# Substitutions in a minibinder against a Ferroplasma dihydroneopterin aldolase family protein

The starting design was a 77-residue minibinder that laid two helices against its target, a dihydroneopterin aldolase family protein from Ferroplasma sp. The structures and binding effects described here, however plausible, were computed rather than measured.

Target sequence: MLDPARKYFHCTDRERAIFEAGIKLGGIFHQYIGVPVNEGNIKEISRAIEKSVSVQPFVKHVSVEINLGGQSTSFQYTSLSGEMMDVRLTVEYNGQVVRAGMHYVQDLNYPLMYLEE

Starting design: GKDFKDLTLEEFAKIILKLADSGDFDAAWQLLTVLKELAKSEKPEVKPVRTKKGVLYVSNYTDENGVQRMRAALEKH

Predicted structure:
């Protein structure tokens, strides 16, 4: 595998894959929070995020859904927030596959970034 | 001036997706950033988005009914 940054990482390949998944989720959150969204644009915004993330290193799959909380906002807009986003991400580094995501967890009242098995 | 046309947020999102589909990710990101900035702005502003095919100028204004609007003008290379 060709990774010119490898010498800066002192970790296992699995640890590297987990780190990269975390960076990607953090990047999605920070780049897109605040974008004006409504019922009319959330599909295209979701697809644009997916396209932009899918070309980043080590990303094998990304799925983004934006949920406006069941109320119509098609005549006005709101700022995209973490509570509205449901992200699923698969990262692969040197054979190590990591599944991660971001989802609003009602019990925690928090848009949690998490690892799957 | 420039020939600005009113666009909806849906129309801007379609432009963002088209830029991403064509591989112009820098322009897609610029347009997202400009929309965030203009949505918060209390004053009329004009911001450029530099694409591979030209410059898209994006502007906000308040109409006669007090409604915030956004519009764009394309200047091809």
């Amino acid at each position: 595998m060709l990774d010119p940054a490898r010498k800066y990482f002192h970790c296992t390949d699995r640890e590297r894959a987990i780190f990269e998944a975390g960076i990607k989720l953090g990047g999605i959150f920070h780049q897109y929070i605040g974008v004006p969204v409504n019922e009319g644009n959330i599909k295209e915004i979701s697809r644009a995020i997916e396209k932009s993330v899918s070309v980043q290193p080590f990303v094998k799959h990304v799925s983004v859904e934006i949920n406006l909380g069941g109320q119509s906002t098609s005549f006005q807009y709101t700022s995209l927030s973490g509570e509205m986003m449901d992200v699923r991400l698969t990262v692969e580094y040197n054979g190590q596959v990591v599944r991660a995501g971001m989802h609003y967890v009602q019990d925690l009242n928090y848009p949690l970034m998490y690892l799957e098995e | 001036g420039k020939d600005f046309k009113d666009l909806t947020l849906e129309e801007f999102a379609k432009i963002i997706l088209k830029l991403a589909d064509s591989g112009d990710f820098d322009a897609a990101w610029q347009l997202l950033t400009v929309l965030k900035e203009l949505a918060k702005s209390e004053k009329p502003e004009v911001k450029p988005v530099r694409t591979k095919k030209g410059v898209l100028y994006v502007s906000n204004y308040t109409d006669e009914n007090g409604v915030q609007r956004m519009r764009a003008a394309l200047e091809k290379h």

Along binder helix 1, Leu9 rested on target Pro36 and Tyr77, Leu17 lay against target Glu44, Arg47 and Ala48, and Asp21 formed a salt bridge with target Lys51. Helix 2 presented Phe25, Trp29, Leu32, Leu35 and Ala39 as a hydrophobic face, while its Lys36 hydrogen-bonded to the target backbone. Below, residues belong to the binder unless assigned to the target.

## 1. p.Glu10Gln, p.Ala20Val, p.Ser22Lys

All three substitutions lay in helix 1. Glu10 had touched target Gly40 and sat near the like-charged target Glu44, Ala20 had grazed target Lys51 and Ser52, and Ser22 had made no lasting contact.

After these substitutions, the binder was predicted to hold the target more tightly than the starting design did. Gln10 hydrogen-bonded to the target's Glu44 and Gly40 backbone, and Val20 settled against target Lys51. Trading repulsion for hydrogen bonds plausibly contributed, although no substitution was tested alone. This candidate became the working design.

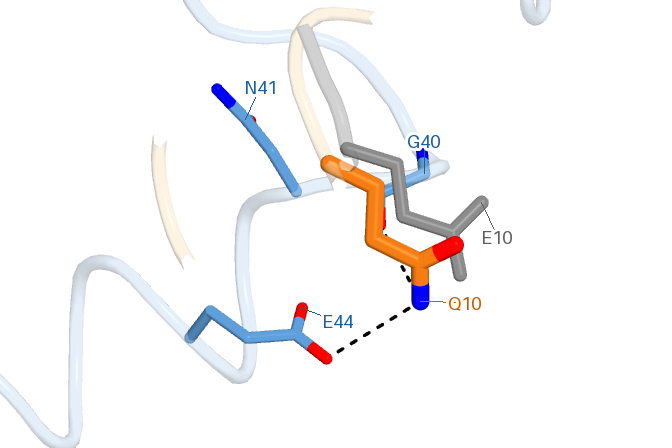
The p.Glu10Gln site, with the old side chain gray, the new one orange, and target Gly40, Asn41 and Glu44 blue. These views use one predicted model apiece and draw its polar contacts as dashes; a bond that most other predictions lack is treated as absent in the text.

## 2. p.Glu11Asp, p.Ile16Leu, p.Thr51Ala, p.Met70Phe

In helix 1, Ile16 had only brushed target Ile45 and Ala48. Glu11 (helix 1), Thr51 (strand 1) and Met70 (strand 3) had lacked stable target contacts.

The predicted outcome was a gain of affinity. Leu16 packed against target Ala48 and Phe70 reached target Tyr77, while Asp11 and Ala51 stayed unengaged. The added nonpolar packing may explain the gain. All four substitutions joined the working design.

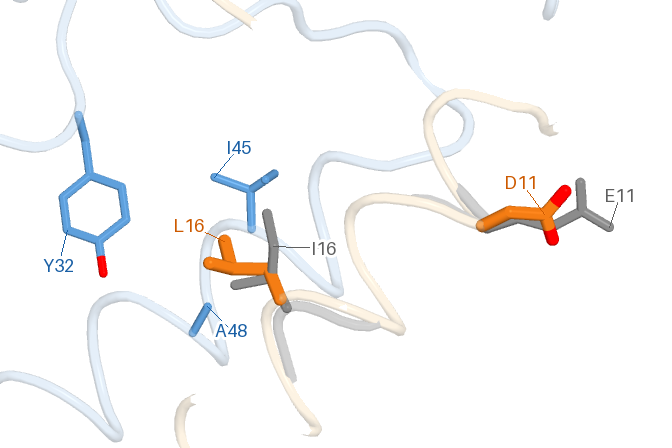
The p.Ile16Leu and p.Glu11Asp sites with target Tyr32, Ile45 and Ala48.

## 3. p.Leu9Ala, p.Gln10Glu, p.Trp29Ala, p.Thr33Asn

Leu9 had nestled among target Pro36, Asn38, Asn41 and Tyr77, beside the hydrogen-bonding Gln10. In helix 2, Trp29 had covered target Gln31, Tyr32 and Ser52, while Thr33 had no regular partner.

Against the working design, this candidate lost heavily on predicted affinity. Ala9 no longer reached target Pro36 or Asn38, Glu10 faced target Glu44 without its hydrogen bonds, and Ala29 and Asn33 merely grazed target Gln31. Reduced packing and renewed repulsion were the likely costs.

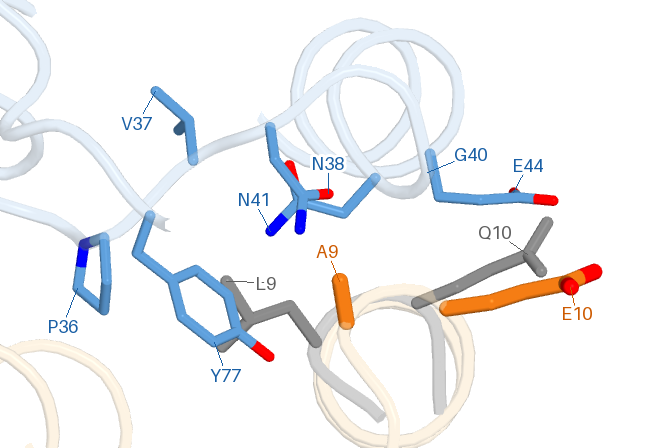
The p.Leu9Ala and p.Gln10Glu sites with target Pro36, Asn41, Glu44 and Tyr77.

## 4. p.Leu9His, p.Gln10Asn, p.Leu16Phe

In helix 1, Leu9 had occupied the patch around target Pro36, Gln10 had bonded to target Gly40 and Glu44, and Leu16 had touched target Ala48.

With these substitutions, the binder was expected to hold far more loosely than the working design. No reliable binding pose emerged, so new contacts could not be assigned. Histidine's polarity, asparagine's shorter reach or phenylalanine's bulk might each have disturbed the fit.

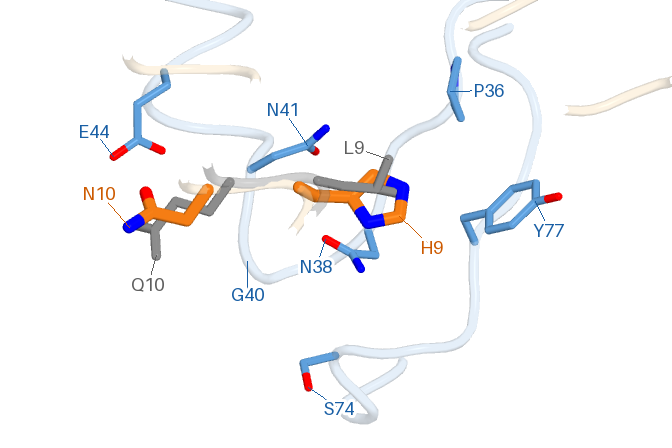
The p.Leu9His and p.Gln10Asn substitutions, overlaid on the earlier pose, with target Pro36, Gly40, Glu44 and Tyr77.

## 5. p.Leu16Met, p.Leu35Phe, p.Val67Leu

Leu16 had rested on target Ala48, and Leu35 (helix 2) on target Pro36. Val67 (strand 3) had made no lasting contact.

The computed outcome was a large loss of affinity. Met16 and Phe35 kept the same partners and Leu67 gained none, while Gln10 slipped from target Asn41 and Gln68 from target Tyr77. These small changes did not account for the size of the loss.

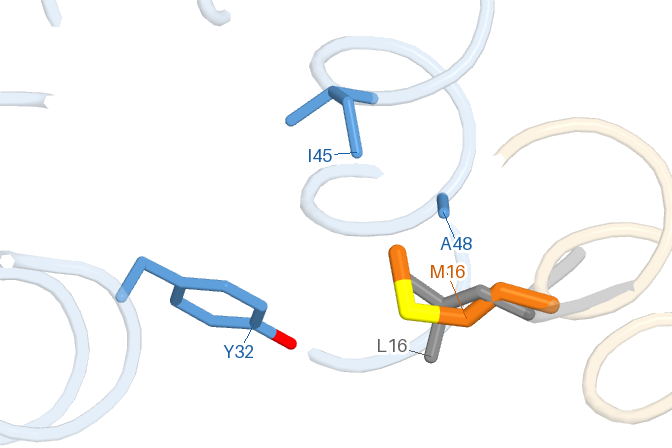
The p.Leu16Met site with target Tyr32, Ile45 and Ala48.

## 6. p.Gln10Met, p.Leu17Phe, p.Leu32Arg, p.Ala39Thr

Gln10 had bonded to target Gly40 and Glu44, and Leu17 had lain across target Arg47, Ala48 and Lys51. In helix 2, Leu32 had touched target Tyr32 and Val35, and Ala39 target Pro36 and Tyr77.

This candidate fell far behind the working design in modelled affinity and could not be placed with confidence. Possible causes included arginine's charge at a hydrophobic site, crowding by the larger residues at 17 and 39, and methionine's inability to replace glutamine's hydrogen bonds.

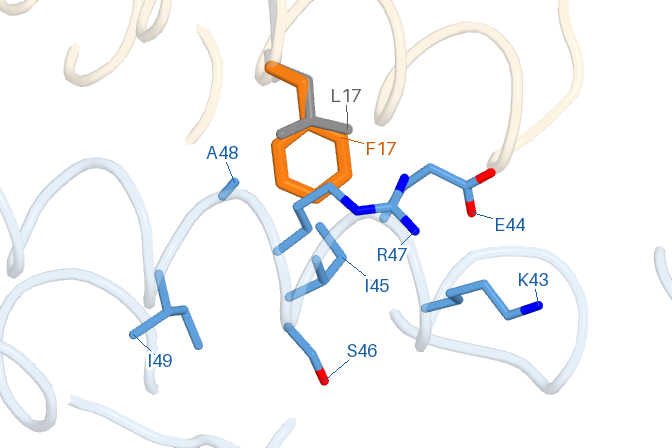
The p.Leu17Phe substitution, overlaid on the earlier pose, with target Glu44, Arg47 and Ala48.

## 7. p.Gln10Glu, p.Leu16Met, p.Leu17Glu, p.Trp29Arg

Gln10, Leu16 and Leu17 had lined the target surface from Gly40 to Lys51, while Trp29 had covered target Gln31, Tyr32 and Ser52.

After these substitutions, the predicted grip was much looser than the working design's. Glu17 formed salt bridges with target Arg47 and Lys51, but Glu10 again confronted target Glu44. Met16 retained target Ala48, and Arg29 scarcely reached target Gln31. The new ion pairs apparently could not offset repulsion and lost packing.

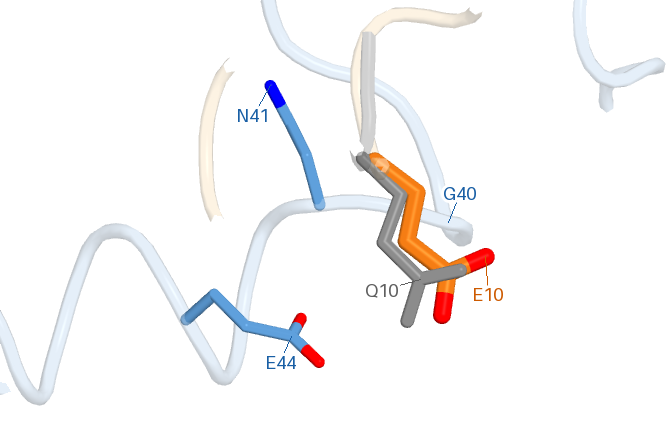
The p.Gln10Glu site with target Gly40, Asn41 and Glu44.

## 8. p.Leu9Ile, p.Ala39His, p.Arg69Leu

Leu9 and Ala39 had both touched target Pro36 and Tyr77, with Ala39 also making a backbone hydrogen bond to that tyrosine. Arg69 (strand 3) had no regular partner.

The predicted outcome was a loss of affinity. Ile9 kept leucine's partners and added target Val37, His39 hydrogen-bonded to target Ser79 instead of Tyr77, and Leu69 grazed target Tyr77. Gln10 stopped packing against target Glu44. The extra contacts may have come at the price of a poorer fit.

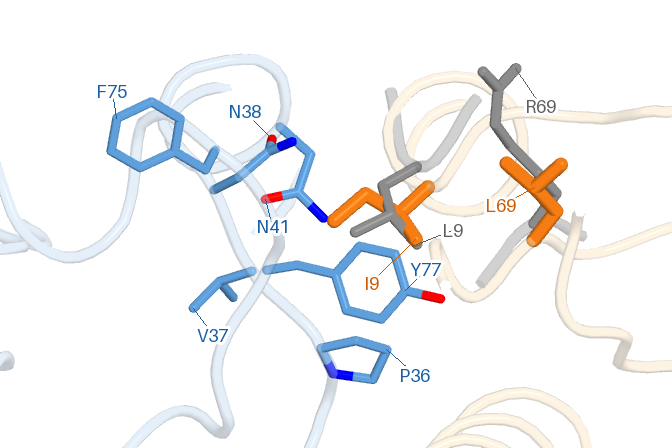
The p.Leu9Ile and p.Arg69Leu sites with target Pro36, Val37, Asn41 and Tyr77.

## 9. p.Leu9Asn, p.Lys14Tyr, p.Leu17Arg, p.Gln68Trp

Leu9 and Gln68 (strand 3) had shared target Tyr77. Lys14 (helix 1) had leaned on target Glu44, and Leu17 on target Arg47, Ala48 and Lys51.

Against the working design, this candidate lost by a wide margin on computed affinity. Its placement was uncertain. Asn9 would have removed hydrophobic surface, and Arg17 would have faced positively charged target residues, either of which could have contributed.

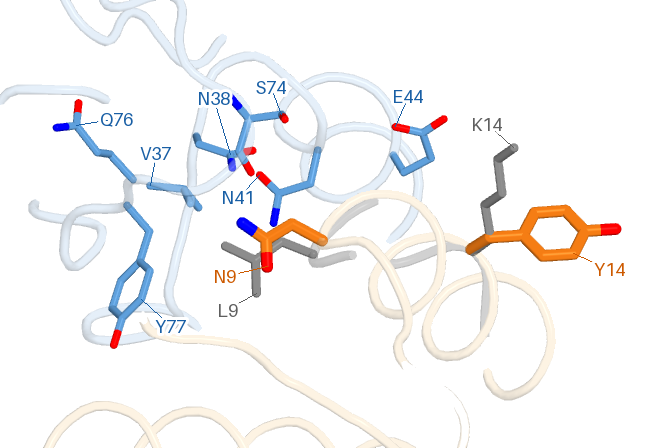
The p.Leu9Asn and p.Lys14Tyr substitutions, overlaid on the earlier pose, with target Asn38, Asn41, Glu44 and Tyr77.

## 10. p.Lys14Leu, p.Asp21Ser, p.Leu32Ala, p.Lys36Phe

Lys14 had touched target Glu44, Asp21 had paired with target Lys51, and Leu32 had covered target Tyr32 and Val35. Lys36 had hydrogen-bonded to the backbone of target Gln31 and Ile33.

So altered, the binder was predicted to hold far more weakly than the working design. No dependable pose was obtained. The new side chains could supply neither the salt bridge nor lysine's hydrogen bonds, and alanine offered less packing surface, so several losses probably combined.

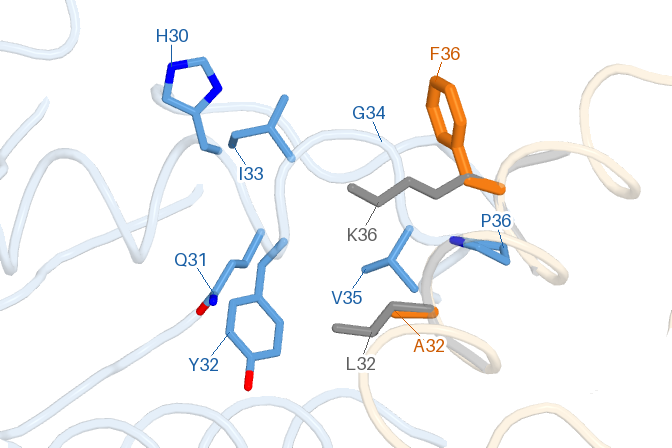
The p.Lys36Phe and p.Leu32Ala substitutions, overlaid on the earlier pose, with target Gln31, Tyr32, Ile33 and Val35.

## 11. p.Leu9Ala, p.Glu42Asp, p.His77Asn

Leu9 had contacted target Pro36, Asn38, Asn41 and Tyr77. The binder's loop residues Glu42 and His77 had made no lasting contact.

The modelled outcome was a large drop in affinity. Ala9 retained only target Asn41 and Tyr77, and neighbouring Gln10 lost its hydrogen bond to target Gly40 and much of its packing. Phe12 gained contact with target Pro36 and Tyr77, evidently without compensating. Because both loop positions stayed unengaged, shortening Leu9 was the likeliest cause.

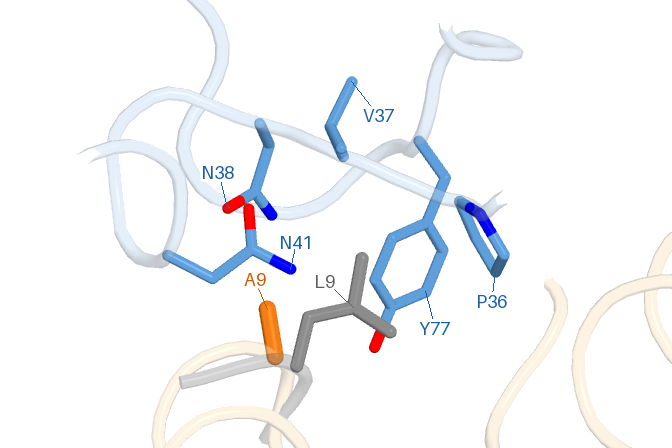
The p.Leu9Ala site with target Pro36, Asn38, Asn41 and Tyr77.

## 12. p.Leu17Ile, p.Lys36Glu, p.Phe70Ala

Leu17 had lain on the target helix around Ala48, Lys36 had bonded to the backbone of target Gln31 and Ile33, and Phe70 had met target Tyr77.

This candidate trailed the working design badly in predicted affinity and yielded no trustworthy pose. Glutamate cannot donate hydrogen bonds to backbone carbonyls as lysine does, but isoleucine's branching or the missing aromatic ring may also have mattered.

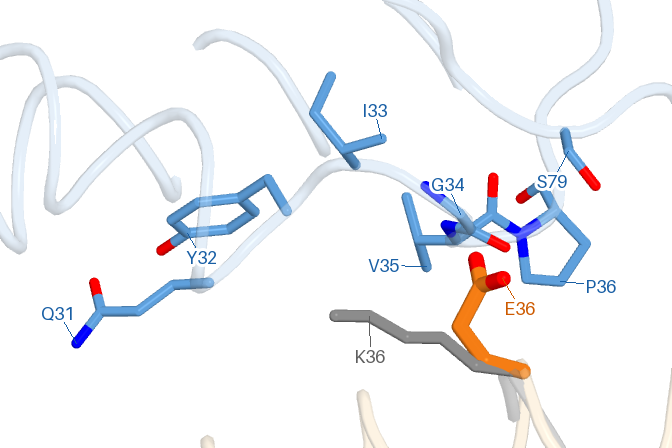
The p.Lys36Glu substitution, overlaid on the earlier pose, with target Gln31, Ile33, Gly34 and Val35.

## 13. p.Leu9Met, p.Ala13His, p.Lys36Glu

Ala13 (helix 1) had sat against target Glu44 and Ile45, Leu9 in the patch around target Pro36, and Lys36 along the target backbone near Gln31.

After these substitutions, the binder was expected to hold much less tightly than the working design. Its position on the target was unresolved. Glu36 was again a suspect, although histidine may have overfilled alanine's space and methionine may have fitted less well than leucine.

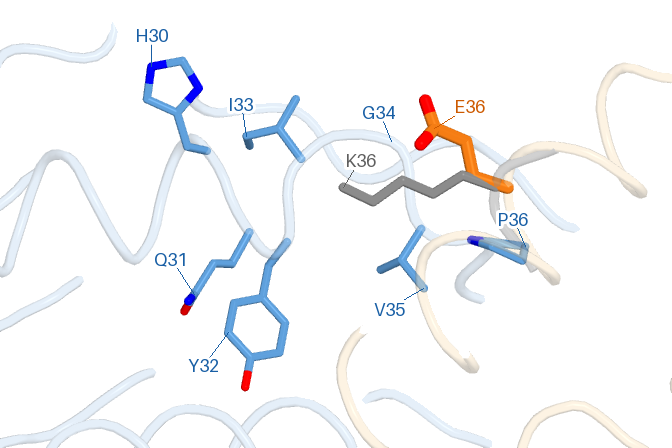
The p.Lys36Glu substitution, overlaid on the earlier pose, with target His30 through Pro36.

## 14. p.Trp29Ala, p.Lys36Arg, p.Arg69Met

Trp29 had covered target Gln31, Tyr32 and Ser52, Lys36 had bonded to target Gln31 and Ile33, and Arg69 had been unengaged.

The predicted outcome was essentially no change in affinity, and the working design was retained. Ala29 only brushed target Gln31, and Met69 found no partner. Arg36 kept the bond to the target Gln31 backbone and the packing against target Gly34 and Val35. Unless opposing effects cancelled, the tryptophan was dispensable and arginine could stand in for lysine.

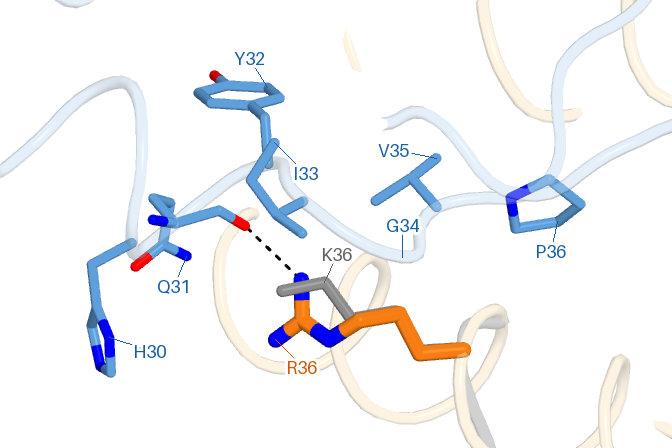
The p.Lys36Arg site with target Gln31, Ile33, Gly34 and Val35.

## 15. p.Leu9Phe, p.Lys14Arg, p.Arg69Met, p.Phe70Gln

Leu9 and Phe70 had both contacted target Tyr77, Lys14 had touched target Glu44, and Arg69 had lacked a partner.

Against the working design, this candidate lost heavily on modelled affinity. Arg14 gained a salt bridge with target Glu44, but Phe9 no longer packed against target Asn38 or Asn41, despite a backbone hydrogen bond to the latter. Gln70 and Gln68 both lost target Tyr77. Disrupted packing probably outweighed the added ion pair.

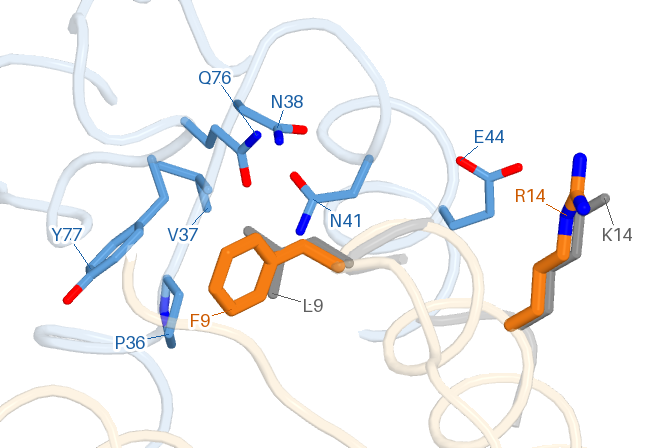
The p.Leu9Phe and p.Lys14Arg sites with target Pro36, Asn41, Glu44 and Tyr77.

## 16. p.Lys14Glu, p.Leu17Val, p.Arg69Ala

Lys14 had leaned on target Glu44, and Leu17 on target Arg47, Ala48 and Lys51. Arg69 had made no stable contact.

With these substitutions, the computed hold was far looser than the working design's. Val17 kept leucine's partners and added target Glu44, while Ala69 stayed unengaged. Glu14 placed a negative charge beside target Glu44, and Gln10 lost its bond to target Gly40. Repulsion may have unsettled this end of helix 1.

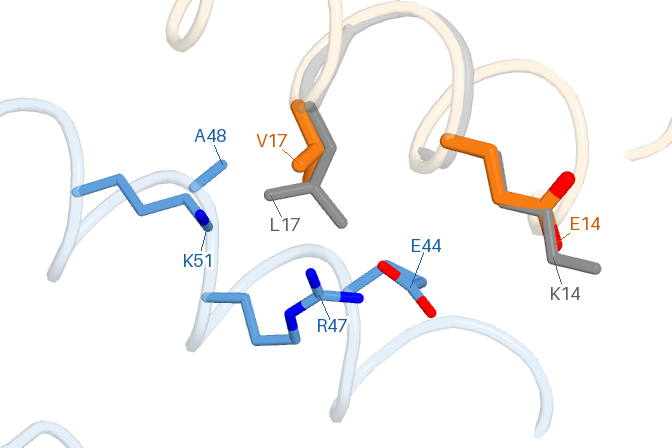
The p.Leu17Val and p.Lys14Glu sites with target Glu44, Arg47, Ala48 and Lys51.

## 17. p.Asp21Val, p.Leu35Ile, p.Lys36Arg, p.Arg69His

Asp21 had paired with target Lys51, Leu35 had touched target Pro36, and Lys36 had bonded to target Gln31 and Ile33. Arg69 had been unengaged.

The predicted outcome was a large loss of affinity. Val21 scarcely reached target Lys51, Ile35 retained target Pro36, Arg36 still bonded to target Gln31, and His69 grazed target Gln76. Since Arg36 had been tolerated in candidate 14, the broken salt bridge or the altered branching at position 35 seemed more likely to be responsible.

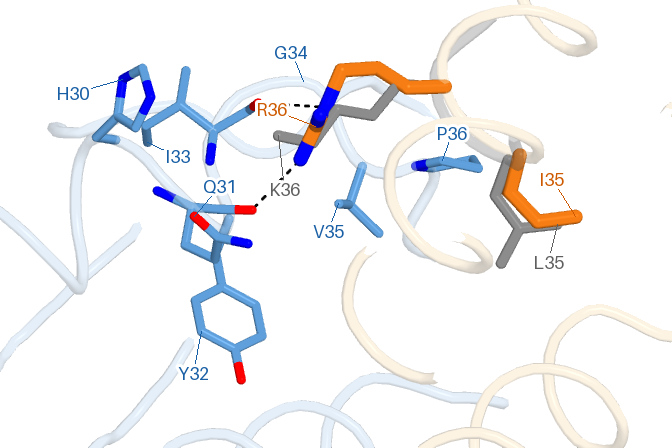
The p.Lys36Arg and p.Leu35Ile sites with target Gln31, Gly34, Val35 and Pro36.

## The resulting design and the target's preferences

Candidate 2 was the best overall, with predicted binding far better than the start's and a confidently modelled interface. It carried p.Glu10Gln, p.Glu11Asp, p.Ile16Leu, p.Ala20Val, p.Ser22Lys, p.Thr51Ala and p.Met70Phe.

Final design: GKDFKDLTLQDFAKILLKLVDKGDFDAAWQLLTVLKELAKSEKPEVKPVRAKKGVLYVSNYTDENGVQRFRAALEKH

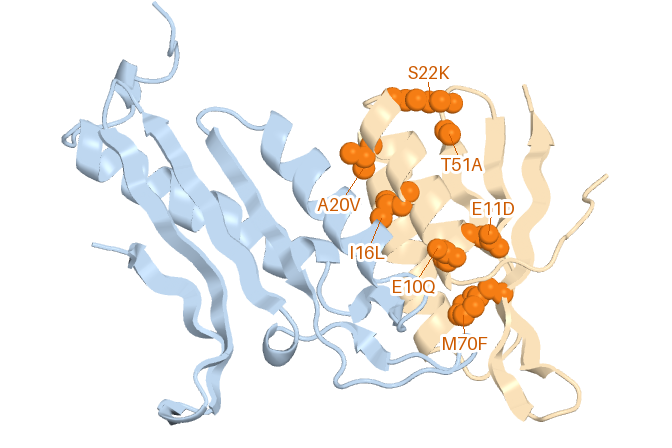
The whole final complex, with the target pale blue, the binder pale orange, and side chains differing from the start as orange spheres.

Because substitutions always came in groups, preferences at single positions remained inferences. Around target Pro36 and Tyr77, the predictions favored closely fitted nonpolar side chains: Leu9, Leu35, a small Ala39 and an aromatic Phe70. Every candidate that replaced Leu9 fared worse. Along the target helix bearing Ala48, they favored a small Ala13 and aliphatic Leu16, Leu17 and Val20. Leu32 covered target Tyr32 and Val35, Trp29 appeared replaceable, and Phe25 was never varied.

Among polar residues, the predictions favored a neutral hydrogen-bonding Gln10 beside target Gly40 and Glu44, an acidic Asp21 opposite target Lys51, and a positively charged donor, lysine or possibly arginine, at position 36 for the target backbone. They disfavored designs with acidic residues at 10, 14 or 36, charges in place of Leu17 or Leu32, or altered size or branching at the interface leucines, even where new salt bridges formed.